# Nanobody design against FliS

The target is the flagellar export chaperone FliS from Acidithiobacillus.

Target sequence: MPLSLPMEEARNVSMQQLPLMLTADPIRGLSGDRTDGLILLGLEGIVEYMRRIRVAIERRDAAAKKSAMERAQQIVQHLLVNLDEDLPTEQLLRLDSLYRYLLLKLAHANLFNEAQAILACRPIVDDLRGLWMVILSSSSEHSGSFSGQVDFERMLVG

Starting nanobody, numbered sequentially like the target: EVQLVESGGGLVQAGGSLRLSCAASGFTFDFDPMTWYRQAPGKEREWVAAISPTGRARYADSVKGRFTISRDNSKNTVYLQMNSLKPEDTAVYYCNVIEIRIREPDIKYWGQGTQVTVSS

Predicted complex (target, then binder):
Amino acid sequence: MPLSLPMEEARNVSMQQLPLMLTADPIRGLSGDRTDGLILLGLEGIVEYMRRIRVAIERRDAAAKKSAMERAQQIVQHLLVNLDEDLPTEQLLRLDSLYRYLLLKLAHANLFNEAQAILACRPIVDDLRGLWMVILSSSSEHSGSFSGQVDFERMLVG
Amino acid sequence: EVQLVESGGGLVQAGGSLRLSCAASGFTFDFDPMTWYRQAPGKEREWVAAISPTGRARYADSVKGRFTISRDNSKNTVYLQMNSLKPEDTAVYYCNVIEIRIREPDIKYWGQGTQVTVSS
Repeated sequence: MPLSLPMEEARNVSMQQLPLMLTADPIRGLSGDRTDGLILLGLEGIVEYMRRIRVAIERRDAAAKKSAMERAQQIVQHLLVNLDEDLPTEQLLRLDSLYRYLLLKLAHANLFNEAQAILACRPIVDDLRGLWMVILSSSSEHSGSFSGQVDFERMLVG
Repeated sequence: EVQLVESGGGLVQAGGSLRLSCAASGFTFDFDPMTWYRQAPGKEREWVAAISPTGRARYADSVKGRFTISRDNSKNTVYLQMNSLKPEDTAVYYCNVIEIRIREPDIKYWGQGTQVTVSS
């Protein structure tokens, strides 16, 4: 089954609950769709908190910036820490790299208080979303392929 | 200019151990996976092991349990500890770094290789 995460269902989850829900053990006996939806919801939450960070920087609102930055970083860190070790190698390594890069770029923007640096994070989140859309659509088929190794080599287009 | 230099290869008897190193210059590894490949004569290049920026390691089935990949980001170096070596591990071993790029194709850097020969 292609990605079956309904965006409306994902949007109903409170942004304050995202880190707790993302750290929960996958619910046994229930559809993986809820876990999958929480990942995509987490990425949407990161984008929203990044928007709030930019606004807070522009308004010189240090408390609002700190709060939104902490929440964005918490979501990214939870996604990184809870990566499924059974993912194909290429997907695992690329996700790990992208999450780490995002964390470092957020930290840079926080340290230097630069709204433009937050805008530069958006393409990273977009790439993360694209990769997860591929991963989640293929996981419903339970592919036994070790294509992660081969795909990693073939990412040399150039 | 990015440069990868492998070392630590050599001749070893079956059951022995070697530790390969790959030092990078002109490139900072903080965000990128590092990988070992090998190529035996007459065969296609084969993936051996990979390690993420945060230390997640993955291995080909043929080496799992015998090889350990690690990295030291402060030295821009990746290592491959090779234990319980078999004659079929004989190959030129290549270090590879893939520079992950956002919305652009990744850039792949290769070392020159180091020969590992395992005698029976």

All structures and binding outcomes here are computed predictions, not experimental measurements.

Trial 1. The verdict on Arg58 to Lys, Ile98 to Glu and Arg103 to Ser is improved predicted binding. In CDR2, Lys58 still packs against target Thr89, but its hydrogen bond moves from the backbone of target Leu87 to that of Glu85. In CDR3, Glu98 only grazes the target, and Ser103 gives up salt bridges to target Asp126 and Asp127 while keeping a backbone hydrogen bond to Asp127. These contacts do not explain the gain. The variant becomes the parent sequence.

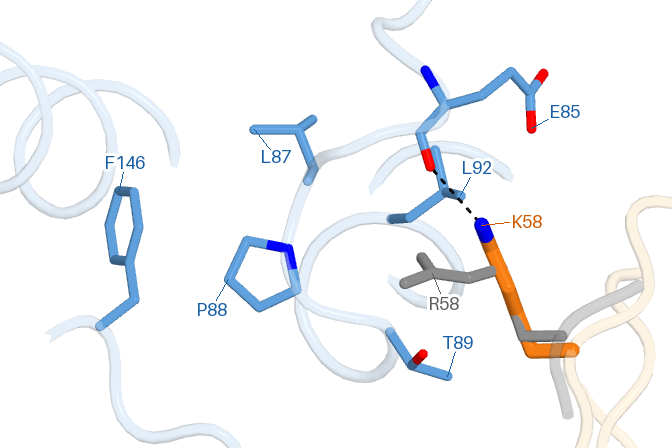
Arg58 to Lys near target Glu85, Leu87 and Thr89, with the old side chain gray, the new one orange and target residues blue. Each close-up shows one of several predicted models, with close polar atoms joined by dashes; the text goes by what most predictions agree on, which may be fewer bonds.

Trial 2. With Phe31 to Leu, Pro53 to Phe and Thr54 to Gly, the predicted interaction is greatly weakened. Residue 31, in CDR1, leaves target Ser97, Tyr101 and Leu104, and both it and Phe53 settle against target Arg100. Binder residues 52 and 54 lose their hydrogen bonds to target Asp96, which may contribute.

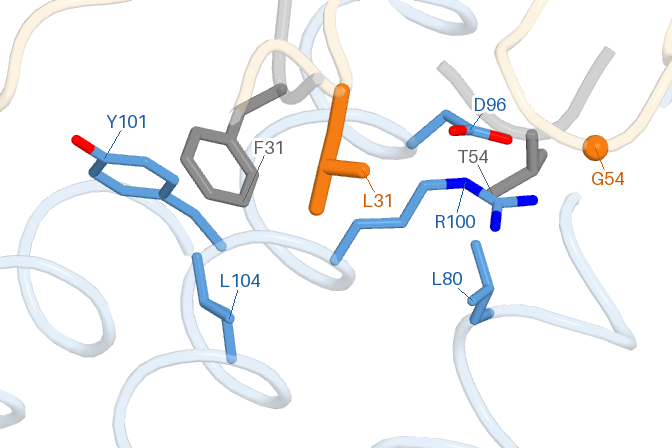
Phe31 to Leu and Thr54 to Gly near target Asp96, Arg100 and Tyr101.

Trial 3. The variant with Phe31 to Met, Ala50 to Ile and Ser103 to Tyr is predicted to have much lower affinity. Phe31 packs on target Tyr101 and Leu104 in the parent, and Ala50 brushes target Leu93. The variant has no reliable placement, so the cause is unclear.

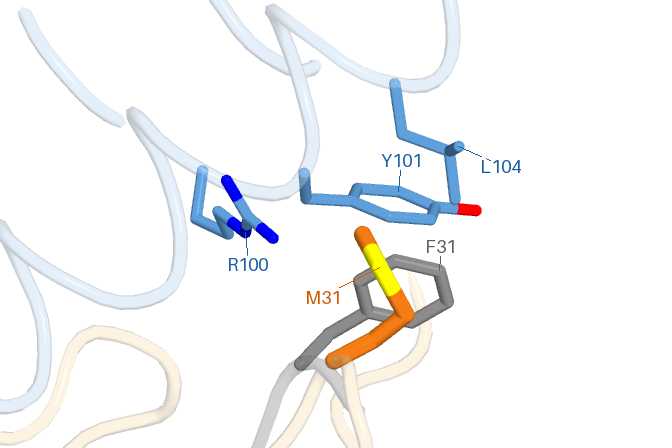
Phe31 to Met near target Arg100, Tyr101 and Leu104.

Trial 4. The verdict on Ile51 to Phe, Ser52 to Tyr and Pro53 to Ser is reduced predicted binding. Phe51 makes no lasting contact. Tyr52 trades a hydrogen bond to target Asp96 for broader packing that includes Leu92 and Leu93, while Ser53 hydrogen-bonds to target Asp96 and Arg100. The nanobody shifts and its Thr54 loses Asp96, possibly offsetting these gains.

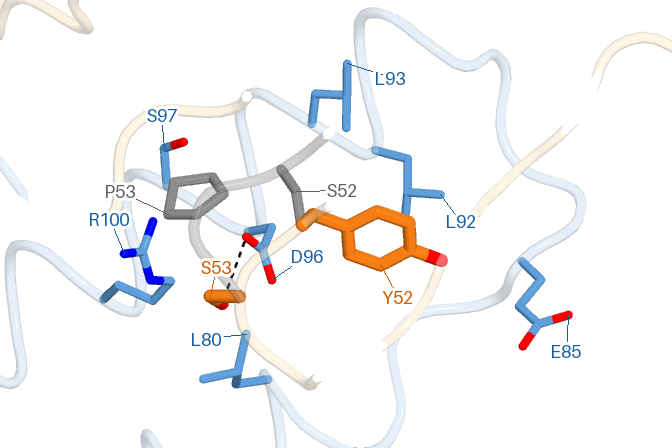
Ser52 to Tyr and Pro53 to Ser near target Leu93, Asp96 and Arg100.

Trial 5. With Phe31 to Ile, Pro33 to Ile and Ser103 to Gly, the predicted interaction is essentially preserved. Ile31 retains only target Tyr101, and Ile33 takes over proline's packing on target Leu93. Gly103 keeps the bond to target Asp127, which needs only the backbone. The parent sequence stays.

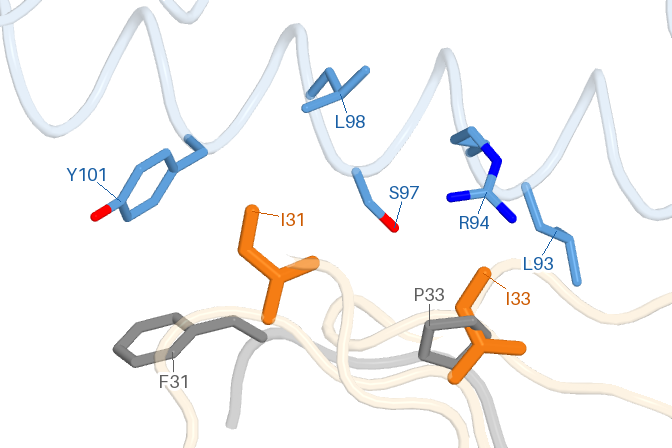
Phe31 to Ile and Pro33 to Ile near target Leu93 and Tyr101, with the old binder overlaid on the new pose.

Trial 6. The variant with Phe31 to Leu, Pro33 to Ile and Thr54 to Gly is predicted to be affinity-enhancing. Leu31 packs on target Ser97 and Tyr101, and Ile33 on target Leu93. Gly54 gives up threonine's hydrogen bonds, but the nanobody shifts and its Arg56 gains packing on target Leu93 and Asp96. Trial 2 shares Leu31 and Gly54, so their effect apparently depends on residues 33 and 53. This becomes the parent sequence.

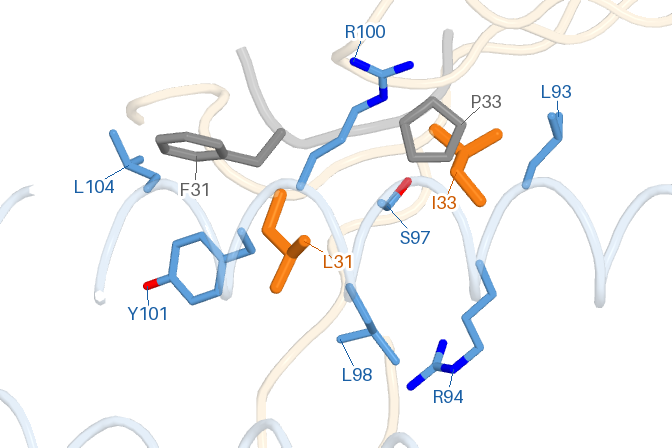
Phe31 to Leu and Pro33 to Ile near target Leu93, Ser97 and Tyr101.

Trial 7. The verdict on Ile51 to Val, Gly54 to Ala and Ile100 to Phe is sharply reduced predicted binding. Val51 remains peripheral, Ala54 meets target Arg100, and Phe100 reaches target Leu98 as well as Arg94. However, binder Ser52, Pro53 and Ile102 lose contacts with target Asp96, Ser97 and Tyr101, respectively. The added bulk may unseat neighboring residues.

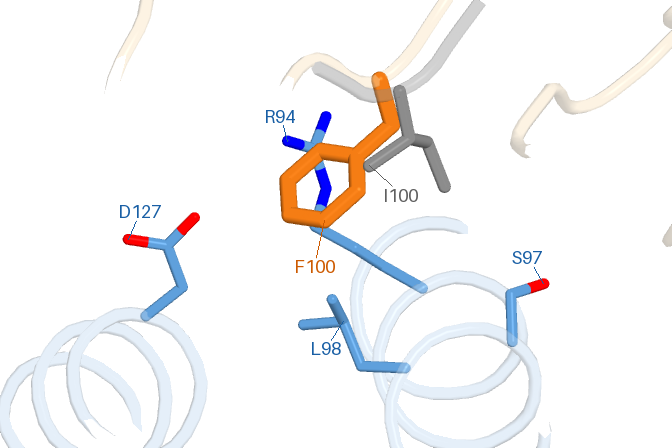
Ile100 to Phe near target Arg94 and Leu98.

Trial 8. With Arg56 to His, Lys58 to Phe and Ile100 to Tyr, the predicted interaction is much weaker, and no dependable pose emerges. The parent's Arg56 forms salt bridges with target Glu85 and Asp96, and Lys58 bonds to the Glu85 backbone. Losing both positive charges beside these acids is a plausible cause, though Tyr100 may contribute.

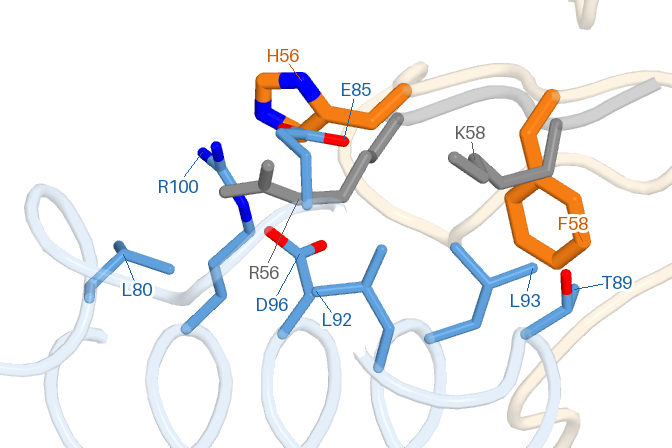
Arg56 to His and Lys58 to Phe near target Glu85 and Asp96, overlaid on the parent's pose.

Trial 9. The variant with Asp30 to Lys, Ser52 to Asp and Asp106 to Ser is predicted to lose much affinity, and its placement is uncertain. Asp30 has little contact to lose. Asp52 would put a negative charge beside target Asp96, serine's hydrogen-bond partner, and Ser106 cannot keep the salt bridge to target Arg94. Either could be costly.

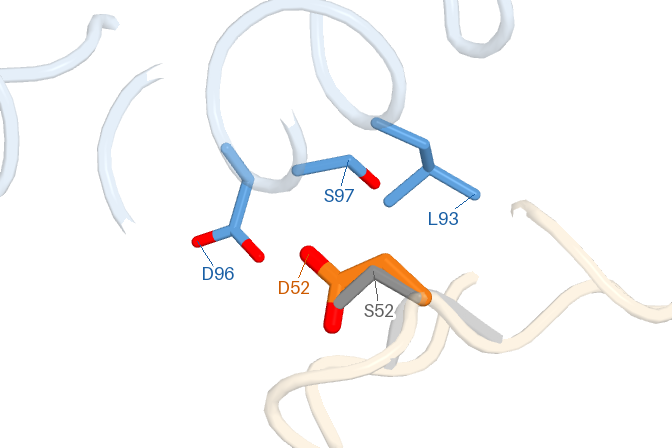
Ser52 to Asp near target Leu93 and Asp96, overlaid on the parent's pose.

Trial 10. The verdict on Glu98 to Leu, Ser103 to Gly and Ile107 to Leu is greatly reduced predicted binding, without a trustworthy pose. The parent's contacts do not explain this: Glu98 lies near the like-charged target Glu90, Ser103 binds through its backbone, and Ile107 has no steady partner.

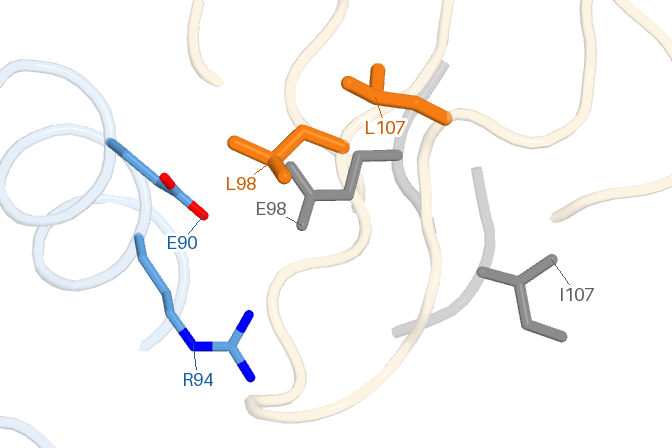
Glu98 to Leu and Ile107 to Leu near target Glu90 and Arg94, overlaid on the parent's pose.

Trial 11. With Ile51 to Thr, Pro53 to His and Ser103 to Arg, the predicted interaction is about the same. Thr51 stays marginal, and His53 loosens the contact with target Ser97. Arg103 restores salt bridges to target Asp126 and Asp127 and packs on Pro123, without net benefit in this combination. The mutations are not kept.

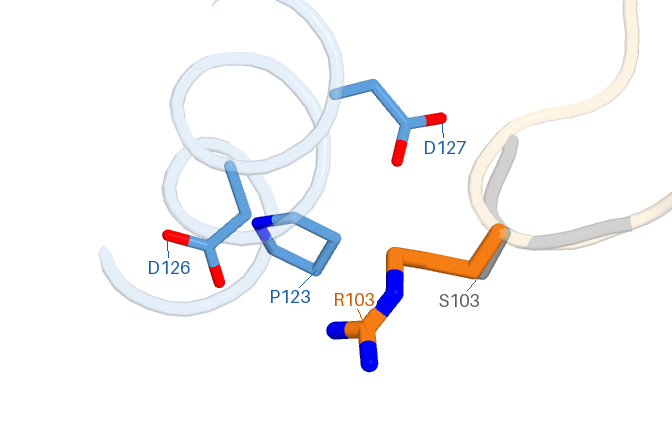
Ser103 to Arg near target Pro123, Asp126 and Asp127, with the old binder overlaid on the new pose.

Trial 12. The variant with Asp32 to Asn, Ser103 to Gly and Lys108 to Thr is predicted to be affinity-preserving. Positions 32 and 108 have no steady contact before or after, and Gly103 retains the backbone bond to target Asp127. This tolerance suggests that the loss in trial 10 involves Leu98 or Leu107. The parent sequence stays.

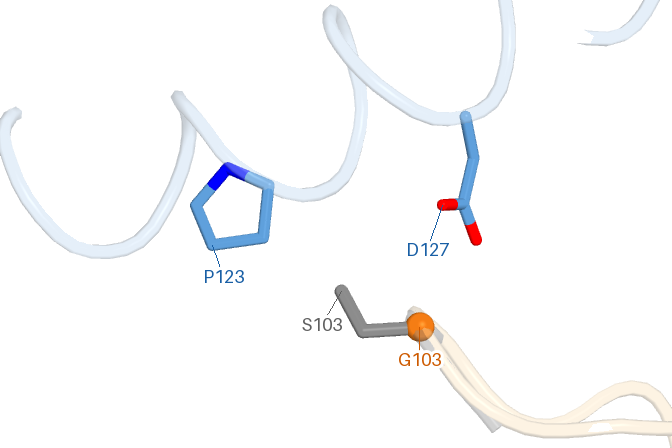
Ser103 to Gly near target Pro123 and Asp127.

Trial 13. The verdict on Ile51 to Asn, Arg101 to Gln and Asp106 to Gln is far poorer predicted binding, with no reliable pose. The parent's Ile51 and Arg101 only skim the target, so the clearest suspect is the loss of the charge pairing Asp106 with target Arg94.

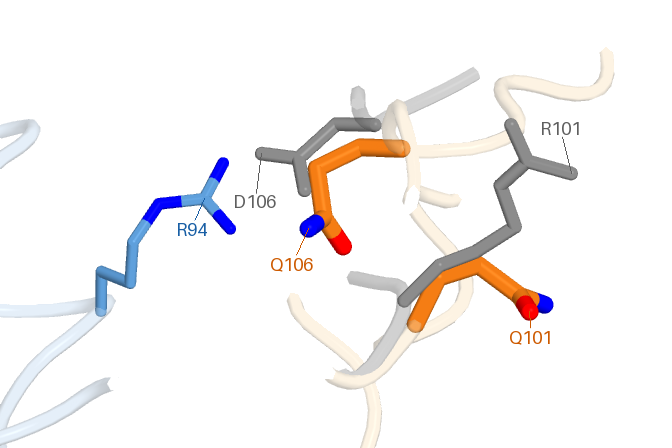
Arg101 to Gln and Asp106 to Gln near target Arg94.

Trial 14. With Asp32 to Glu, Ser103 to Thr and Asp106 to Asn, the predicted interaction is severely weakened and the pose uncertain. Asparagine resembles aspartate in shape but cannot form a salt bridge with target Arg94. Together with trials 9 and 13, this suggests that the charge matters, although Asp106 is never changed alone.

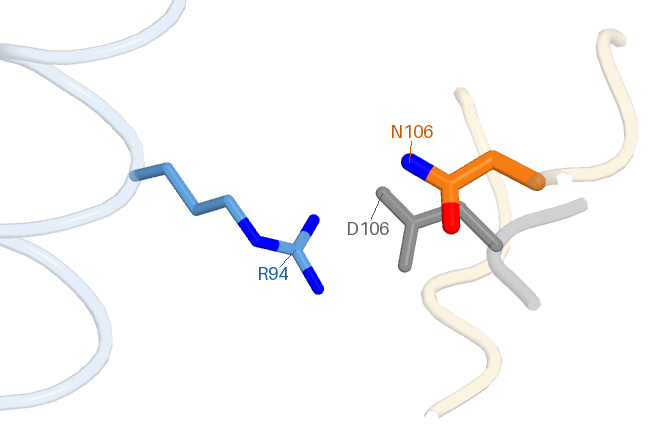
Asp106 to Asn near target Arg94, overlaid on the parent's pose.

Trial 15. The variant with Ser52 to Thr, Pro53 to Tyr and Lys108 to Thr is predicted to be affinity-enhancing. Thr52 keeps the packing on target Leu93 but drops the hydrogen bond to Asp96. Tyr53 loses target Ser97, and Thr108 just reaches target Leu156. Binder Lys58 gains packing on target Leu93, which may help, though the mutated residues' own contacts explain little. This becomes the parent sequence.

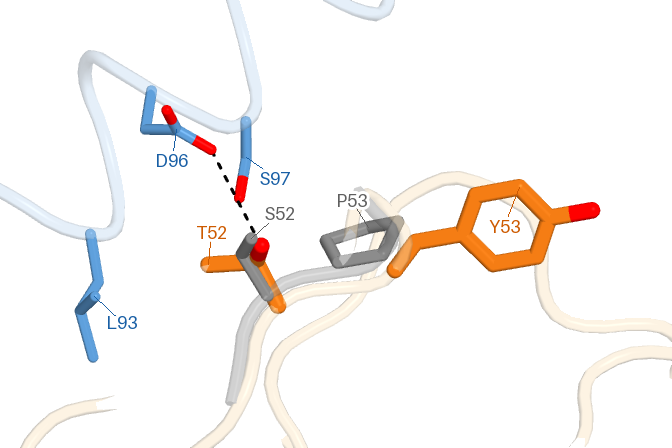
Ser52 to Thr and Pro53 to Tyr near target Leu93, Asp96 and Ser97, with the old binder overlaid on the new pose.

Trial 16. The verdict on Ile33 to Leu, Lys58 to Arg and Ser103 to Pro is much reduced predicted binding. Leu33 still meets target Leu93, and Arg58 keeps a salt bridge to target Glu85 but loses Leu92. Pro103 packs on target Pro123 and loses the bond to Asp127, probably because proline has no backbone NH. Binder Leu31 and Ile100 also lose target Ser97 and Arg94, respectively, so the cause may be shared.

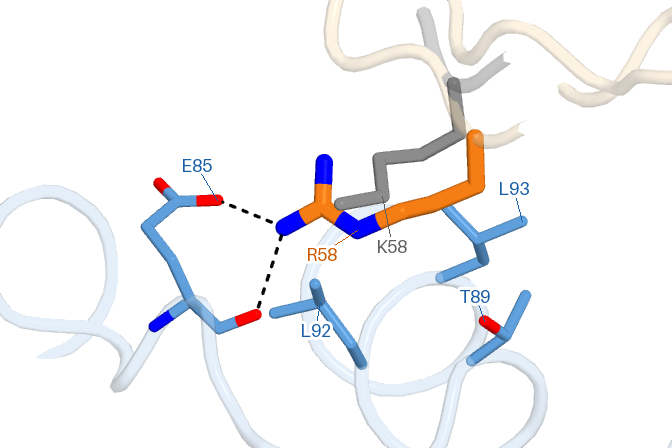
Lys58 to Arg near target Glu85, Thr89, Leu92 and Leu93.

The best design comes from trial 15. It carries the mutations of trials 1, 6 and 15, has a confidently modelled interface, and is predicted to bind far better than the start.

Final sequence: EVQLVESGGGLVQAGGSLRLSCAASGFTFDLDIMTWYRQAPGKEREWVAAITYGGRAKYADSVKGRFTISRDNSKNTVYLQMNSLKPEDTAVYYCNVEEIRISEPDITYWGQGTQVTVSS

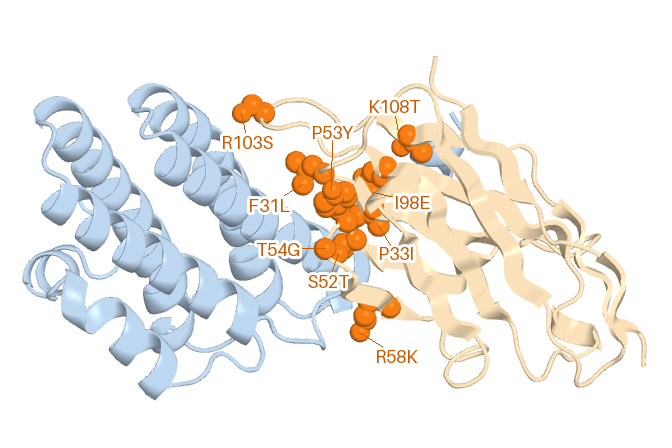
The final complex, with the target pale blue, the binder pale orange and side chains that differ from the start as orange spheres.

The predictions favor a binder that covers the helical surface around target Leu93, here with Ile33, Thr52 and the long side chains of Arg56 and Lys58, while framework Trp47 rests on target Thr89. They favor aliphatic residues alongside: Leu31 on target Ser97 and Tyr101, Ile100 on target Arg94, and Ile102 on target Tyr101, Pro123 and Ile124. Charges should be complementary, with positive binder residues at 56 and 58 facing target Glu85 and Asp96, and Asp106 facing target Arg94. At position 103, a backbone hydrogen bond to target Asp127 appears sufficient.

Changes to avoid, each inferred from combined mutations, are neutralizing positions 56, 58 or 106, placing an acid at 52 or an aromatic ring at 100, and putting proline at 103.